The target is an SseB N-terminal domain-containing protein from an Alphaproteobacteria bacterium. The site lies where a strand runs beside a helix, with hydrophobic side chains between them and polar ones around the rim.

The target sequence is: MPDASQHRRVQAKLKELIERASTAAEINFETGNRVAPQGFAIREDGSRFVFEPIPAASNAGTASMIRAAFAQEKVVCYVLIVAASSKGKQFVLFTAEDEFGLMVGQREIIMQPTRHLGPLEIINSDFAEGLFVGLLPYQESSPAKRASPLPSSPPADKAATR

The starting binder, a 123-residue nanobody numbered sequentially along its chain, is: QVQLVETGGGLVQAGGSLRLSCVASGGNYRILREGWFRQAPGKERDFVAGIKVDDGSTYYQDSVKGRFTISRDNAKNTVYLQMNSLKPEDTAVYYCKAIVVSRDSPGLRMLVWGRGTLVTVSS

Predicted structure:
């Protein structure tokens, strides 16, 4: 584990990545474009790409396919945007991970009185069951390698996409 | 890693023509869609033209319809933008974009951008 100073730097980095993903999700949500599942990845050489997971027959299969693709692309950091429901509420979830840490954010999807996203909240990852985590290439001792499956995608209002 | 490299930009007089090329190389990837975007100084990057590789369907921004033609040579993994009847407002950096899937590990659709090529249309 990194020392307390390094832990804070890792958390600030992951939080900034979640904030960027949250802004992109809000723009897509307000314009009726697809919000999830999609994400941002950073390779070991510093290059970056936007991605959309291709669903497999199961959430575990989808997670396995993402892990294989991240290994091939030598991804070292990512944020994944997914939809989830819990106790009758709908959420957009943001999972950011690197080799040192994991951070989870959420925004509630609120339909009434008007359709919007609630504020971004950073949540305790220890209680975030059903999240897709542990998607980075295998490293012994890495907590990120103990992944949960990817949740189902939320519905989104469709608009013309480019 | 897949890389996109644009060529064919330059200076041309209004009314003239240019042909841009974008070569995709690197890795074992299937290209699903390709397109051209442009960014004028001080403006956001805008869609220009797109092509779906599997069926050849093409799409154009209204302002370029009838003047620009997107096409693809599948054997060379190269997409072209033929630009005719150029206007000063077409002046921009033109970027190639592709949506790809790895053939070895096909779990993601990935967006890839080229570095861009400058087109200047003088009056």

The target's strand includes Phe49 to Pro53 and leads into Ile54, while its helix presents residues from Met65 to Glu73. The binder meets both mainly through CDR3. All structures and binding outcomes here are computed, and none is measured. Each candidate is made from, and compared with, the template, meaning the best design so far.

Were the binder to carry L111F, how would it fare against the starting template? It is predicted to bind better. The binder's Leu111 packs against the target's Val50 and shares a backbone hydrogen bond with it. Phe111 keeps both contacts and also reaches the target's Glu52, so the broader ring probably helps by covering more of the strand. L111F is carried forward.

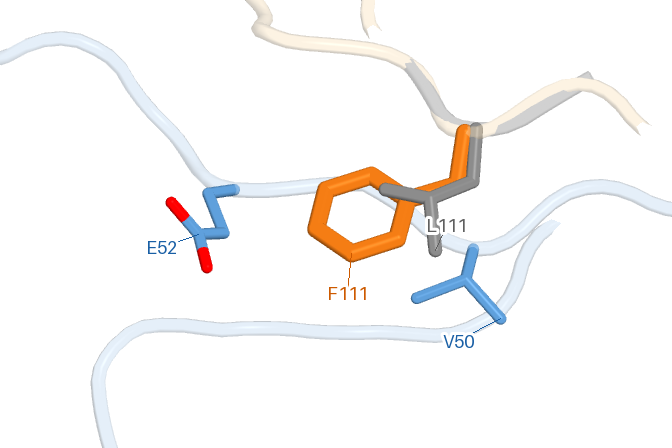
L111F beside target Val50 and Glu52, with the old side chain gray, the new one orange and target residues blue. Dashes in these pictures mark polar contacts in a single prediction; a bond that most other predictions lack is treated as absent in the text.

Would S105R with G107P change how the binder binds? Yes, it is predicted to bind far more weakly. In the template, Ser105 rests against Ala68, Ala69 and Gln72 of the target helix and hydrogen-bonds to Gln72, while Gly107 pairs its backbone with the target's Ile54. The candidate has no reliable placement. Arginine may crowd the helix and proline may distort the loop, but their effects cannot be separated.

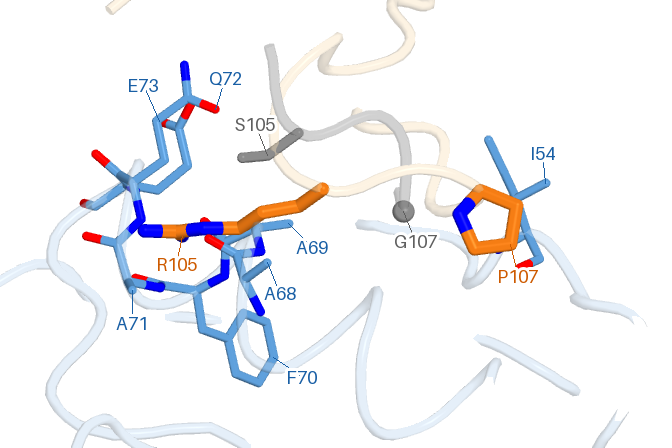
S105R and G107P laid onto the template's pose, near target Ile54, Ala68, Ala69 and Gln72.

What is the verdict on S105Y with L108G: tighter, looser or the same? Far looser, by prediction. The binder's Leu108 normally sits among the target's Phe49, Phe51, Ile66, Ala69 and Phe70. Glycine would leave that hydrophobic pocket empty, while tyrosine puts a large ring where a small serine fits. Either could explain why no convincing complex emerges.

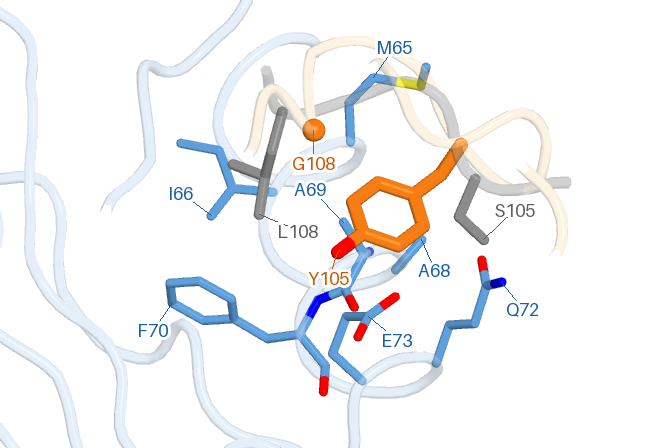
S105Y and L108G laid onto the template's pose, near target Ile66, Ala69, Phe70 and Gln72.

What does S102T with S105R do to binding? It greatly impairs modelled binding. The binder's Thr102 keeps serine's hydrogen bond to the target's Gln72 and adds packing there, but Arg105 only grazes Ala68 and Gln72. The binder's Val101 and Pro106 also lose contact with the target's Ile54 and Met65, although framework Gln1 gains a hydrogen bond to target Ser47. Arginine seems the likelier cause, but it is not tested alone.

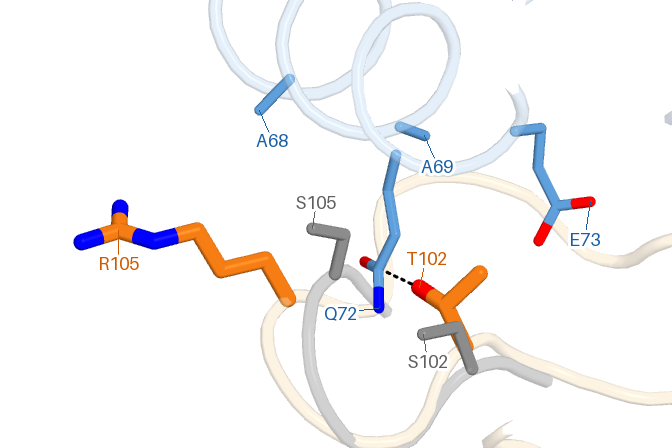
S102T and S105R beside target Ala68, Ala69, Gln72 and Glu73.

How would you characterise the impact of Y29L with S105V on the bound state? It is predicted to be destabilised. In CDR1, Tyr29 hydrogen-bonds to the target's Glu73, whereas Leu29 makes no lasting contact. The binder's Val105 retains serine's packing but not its hydrogen bonds to target Gln72. Both mutations remove a hydroxyl from the polar rim, and contact gained between framework Phe47 and target Arg162 apparently does not compensate.

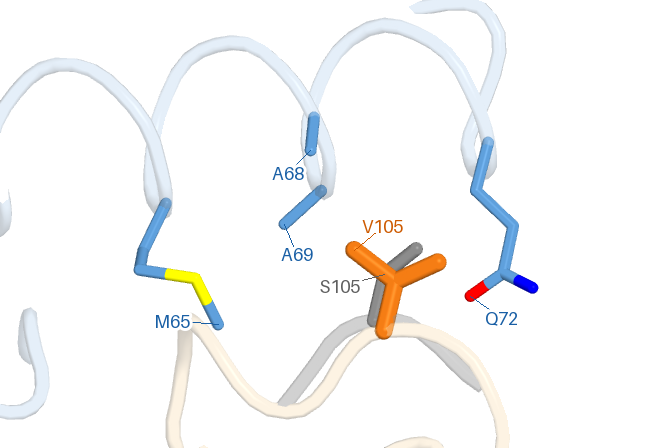
S105V beside target Met65, Ala68, Ala69 and Gln72.

If we swap in G107V, does the binder hold on any differently? Yes, its predicted hold is far weaker. The template's Gly107 makes a backbone hydrogen bond with target Ile54, and with valine there, no dependable pose is found. A side chain that branches so near the backbone may prevent the loop shape that glycine allows.

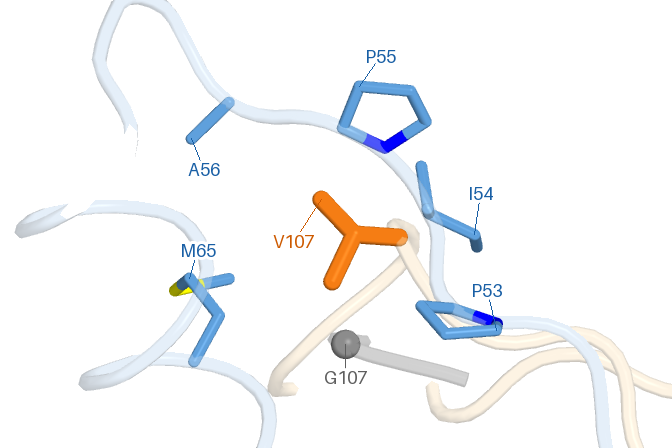
G107V laid onto the template's pose, near target Pro53, Ile54, Pro55 and Met65.

How would a candidate carrying V101M and L108V fare against the template? It is expected to bind worse. The binder's Met101 packs against target Ile54 just as valine does. Val108 still touches the target's Phe51, Ile66 and Ala69, but no longer reaches Phe49 or Phe70. An underfilled pocket is plausible, though methionine may also contribute.

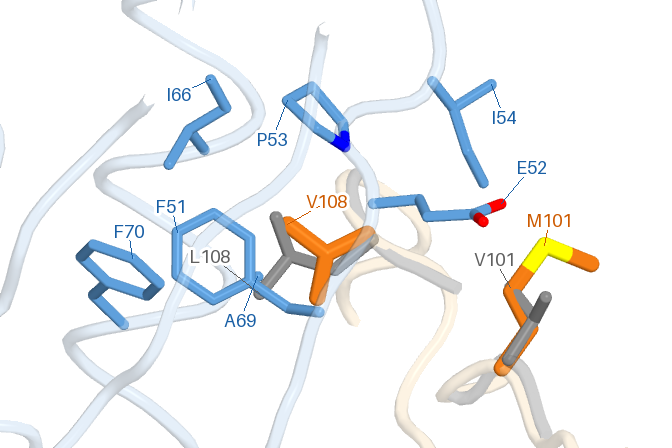
V101M and L108V beside target Phe51, Ile54, Ile66, Ala69 and Phe70.

Would G107Y leave the binder binding any differently? Yes, more weakly, according to the prediction. Tyr107 keeps the backbone bond to target Ile54 and adds packing against Met65 and Ala68. Elsewhere a few contacts appear, but the binder's Val101 leaves Ile54, its Ser102 loses the bond to target Gln72, and its Ser105 trades packing on target Ala69 for a hydrogen bond. The ring seems to find room by disturbing the rest of the loop.

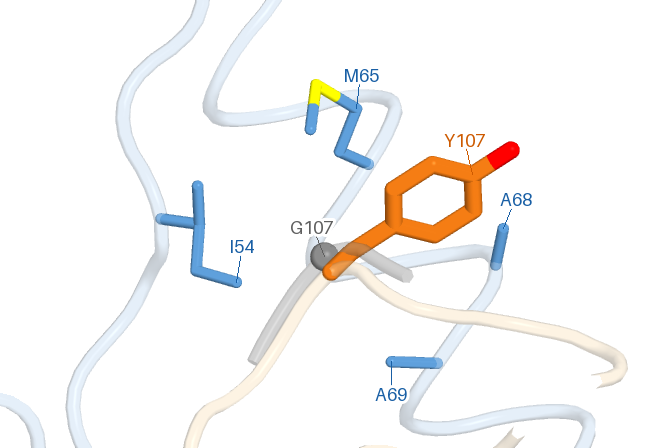
G107Y beside target Ile54, Met65, Ala68 and Ala69.

Does P106S with G107D make binding tighter, looser or the same? Much looser, as modelled. The template's Pro106 lies against target Met65, and its Gly107 bonds to Ile54. The candidate docks differently, with Ser106 brushing the target's Asn124 and Asp107 against its Ile122. Losing proline's rigidity or placing a charge near hydrophobic residues could each disfavor the original arrangement.

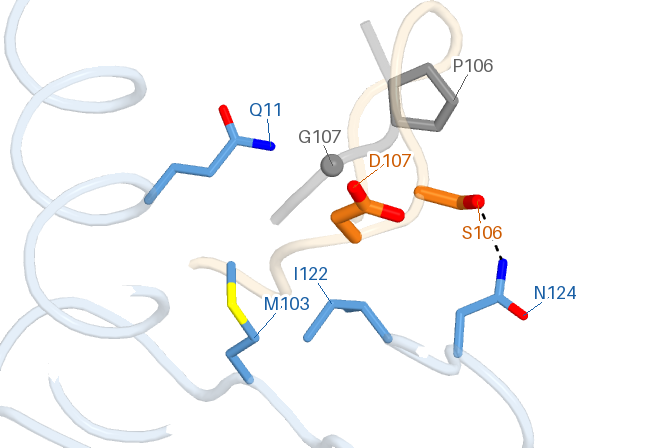
P106S and G107D near target Ile122 and Asn124, with the template laid onto the new pose.

What happens to binding with S105P and R109G? It is predicted to be severely impaired. The template's Arg109 holds target Glu52 through both a backbone hydrogen bond and a salt bridge, and also lies against Ile54. Glycine removes that side chain, while proline removes the hydroxyl of the binder's Ser105. No trustworthy pose results, perhaps because the grip on both strand and helix suffers.

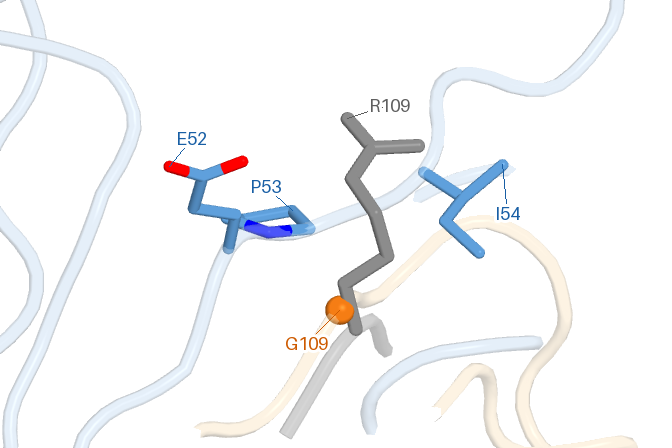
R109G laid onto the template's pose, near target Glu52, Pro53 and Ile54.

How does L108R affect the bound state? The modelled complex is strongly destabilised. Leu108 fills the hydrophobic pocket between the target's strand and helix, and the arginine candidate finds no settled position. Burying a long, charged side chain among phenylalanines is probably too costly.

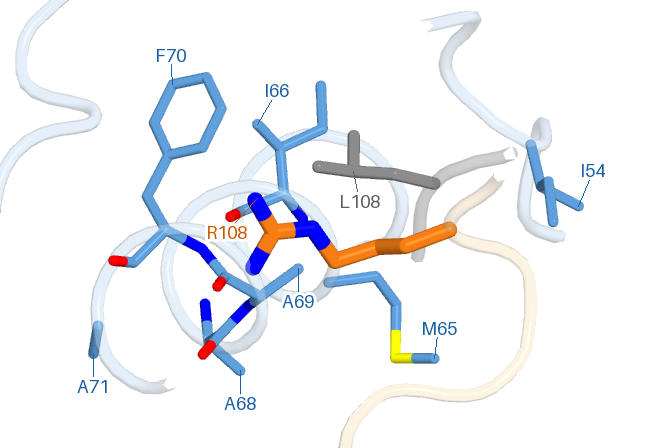
L108R laid onto the template's pose, near target Ile66, Ala69 and Phe70.

With L108I and M110I swapped in, does the binder's hold change? Yes, it is predicted to hold on better. Ile108 touches the same five pocket residues as leucine, and Ile110 keeps methionine's contacts with target Phe49 and Glu73. The binder's Tyr29 adds packing against Glu73. Such similar contacts do not fully explain the gain, though the less flexible isoleucines may fit more snugly. Neither mutation can be credited alone, and both join L111F in the template.

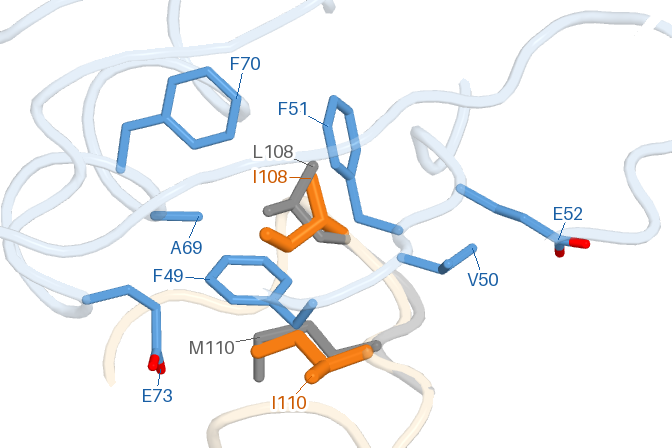
L108I and M110I beside target Phe49, Phe51, Ala69, Phe70 and Glu73.

Were this new template to carry D104Y and G107A, how would it fare? Its predicted binding is far worse. Binder position 104 only skims target Gln72 with either side chain. Ala107 keeps the backbone bond to target Ile54 and adds contact with Met65, but the binder's Val101, Ser102 and Ser105 lose their respective contacts with Ile54, Gln72 and Ala68. The resemblance to G107Y suggests that even a methyl group disturbs the loop, though D104Y may share the blame.

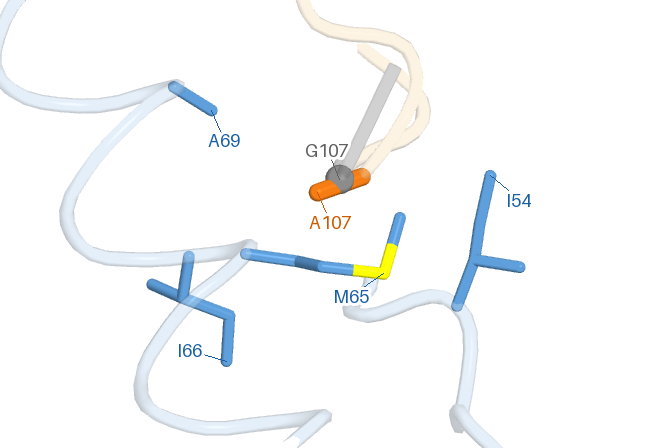
G107A beside target Ile54, Met65, Ile66 and Ala69.

Would R109L make any difference to binding? Yes, binding is expected to be much weaker. Leucine could in principle keep arginine's backbone bond to target Glu52 and its packing against Ile54, but it cannot form the salt bridge. The candidate cannot be placed reliably, which suggests that the charge pair matters.

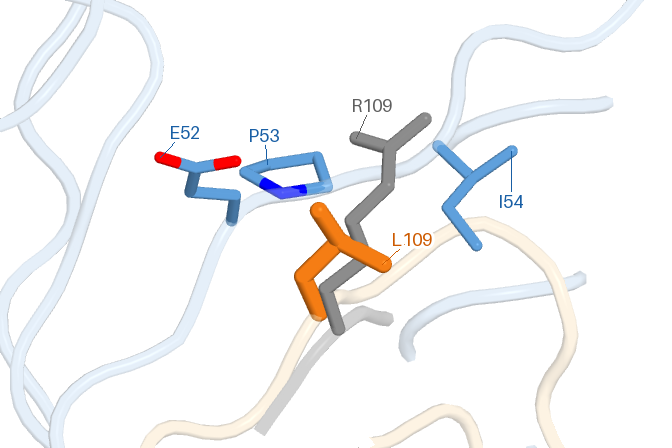
R109L laid onto the template's pose, near target Glu52, Pro53 and Ile54.

What is the verdict on D104E: tighter, looser or the same? About the same, by prediction. The binder's Asp104 hardly reaches target Gln72, whereas the longer Glu104 hydrogen-bonds to it. That bond brings no clear benefit, perhaps because water competes for it at the rim. The template keeps Asp104.

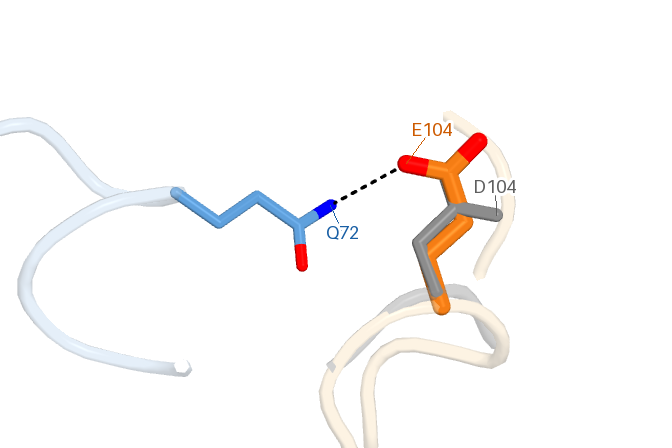
D104E beside target Gln72.

The best design overall carries L108I, M110I and L111F. It is predicted to bind better than the starting nanobody, and its interface is modelled with confidence.

Its sequence is: QVQLVETGGGLVQAGGSLRLSCVASGGNYRILREGWFRQAPGKERDFVAGIKVDDGSTYYQDSVKGRFTISRDNAKNTVYLQMNSLKPEDTAVYYCKAIVVSRDSPGIRIFVWGRGTLVTVSS

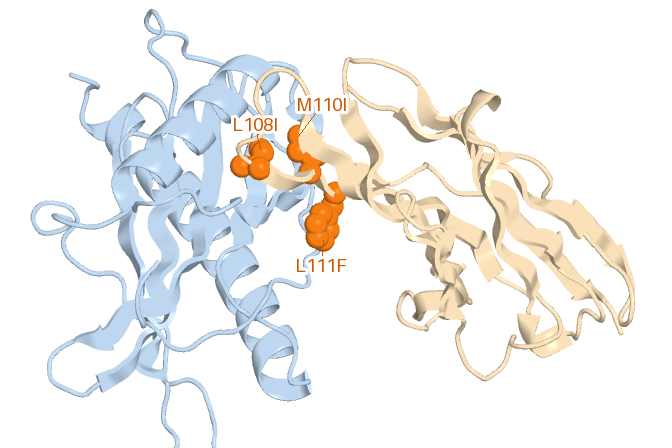
The final complex, with the target pale blue, the binder pale orange and the side chains of L108I, M110I and L111F as orange spheres.

For this target, the predictions favor a CDR3 whose backbone at positions 107, 109 and 111 pairs with the target's Ile54, Glu52 and Val50. Along that stretch of the binder, they favor glycine at 107, a hydrophobic side chain large enough to fill the pocket at 108, arginine at 109 for the salt bridge, and an aromatic ring at 111. Isoleucines at 108 and 110 do well as a pair.

At the rim, the favored design keeps serines at 102 and 105 facing target Gln72, Tyr29 facing target Glu73, and Pro106 against target Met65, although these positions are changed only alongside other mutations. Binder position 104 accepts either acidic residue. The predictions argue against adding a side chain at 107, shrinking or charging 108, and removing the charge at 109, and more tentatively against a bulky or nonpolar residue at 105.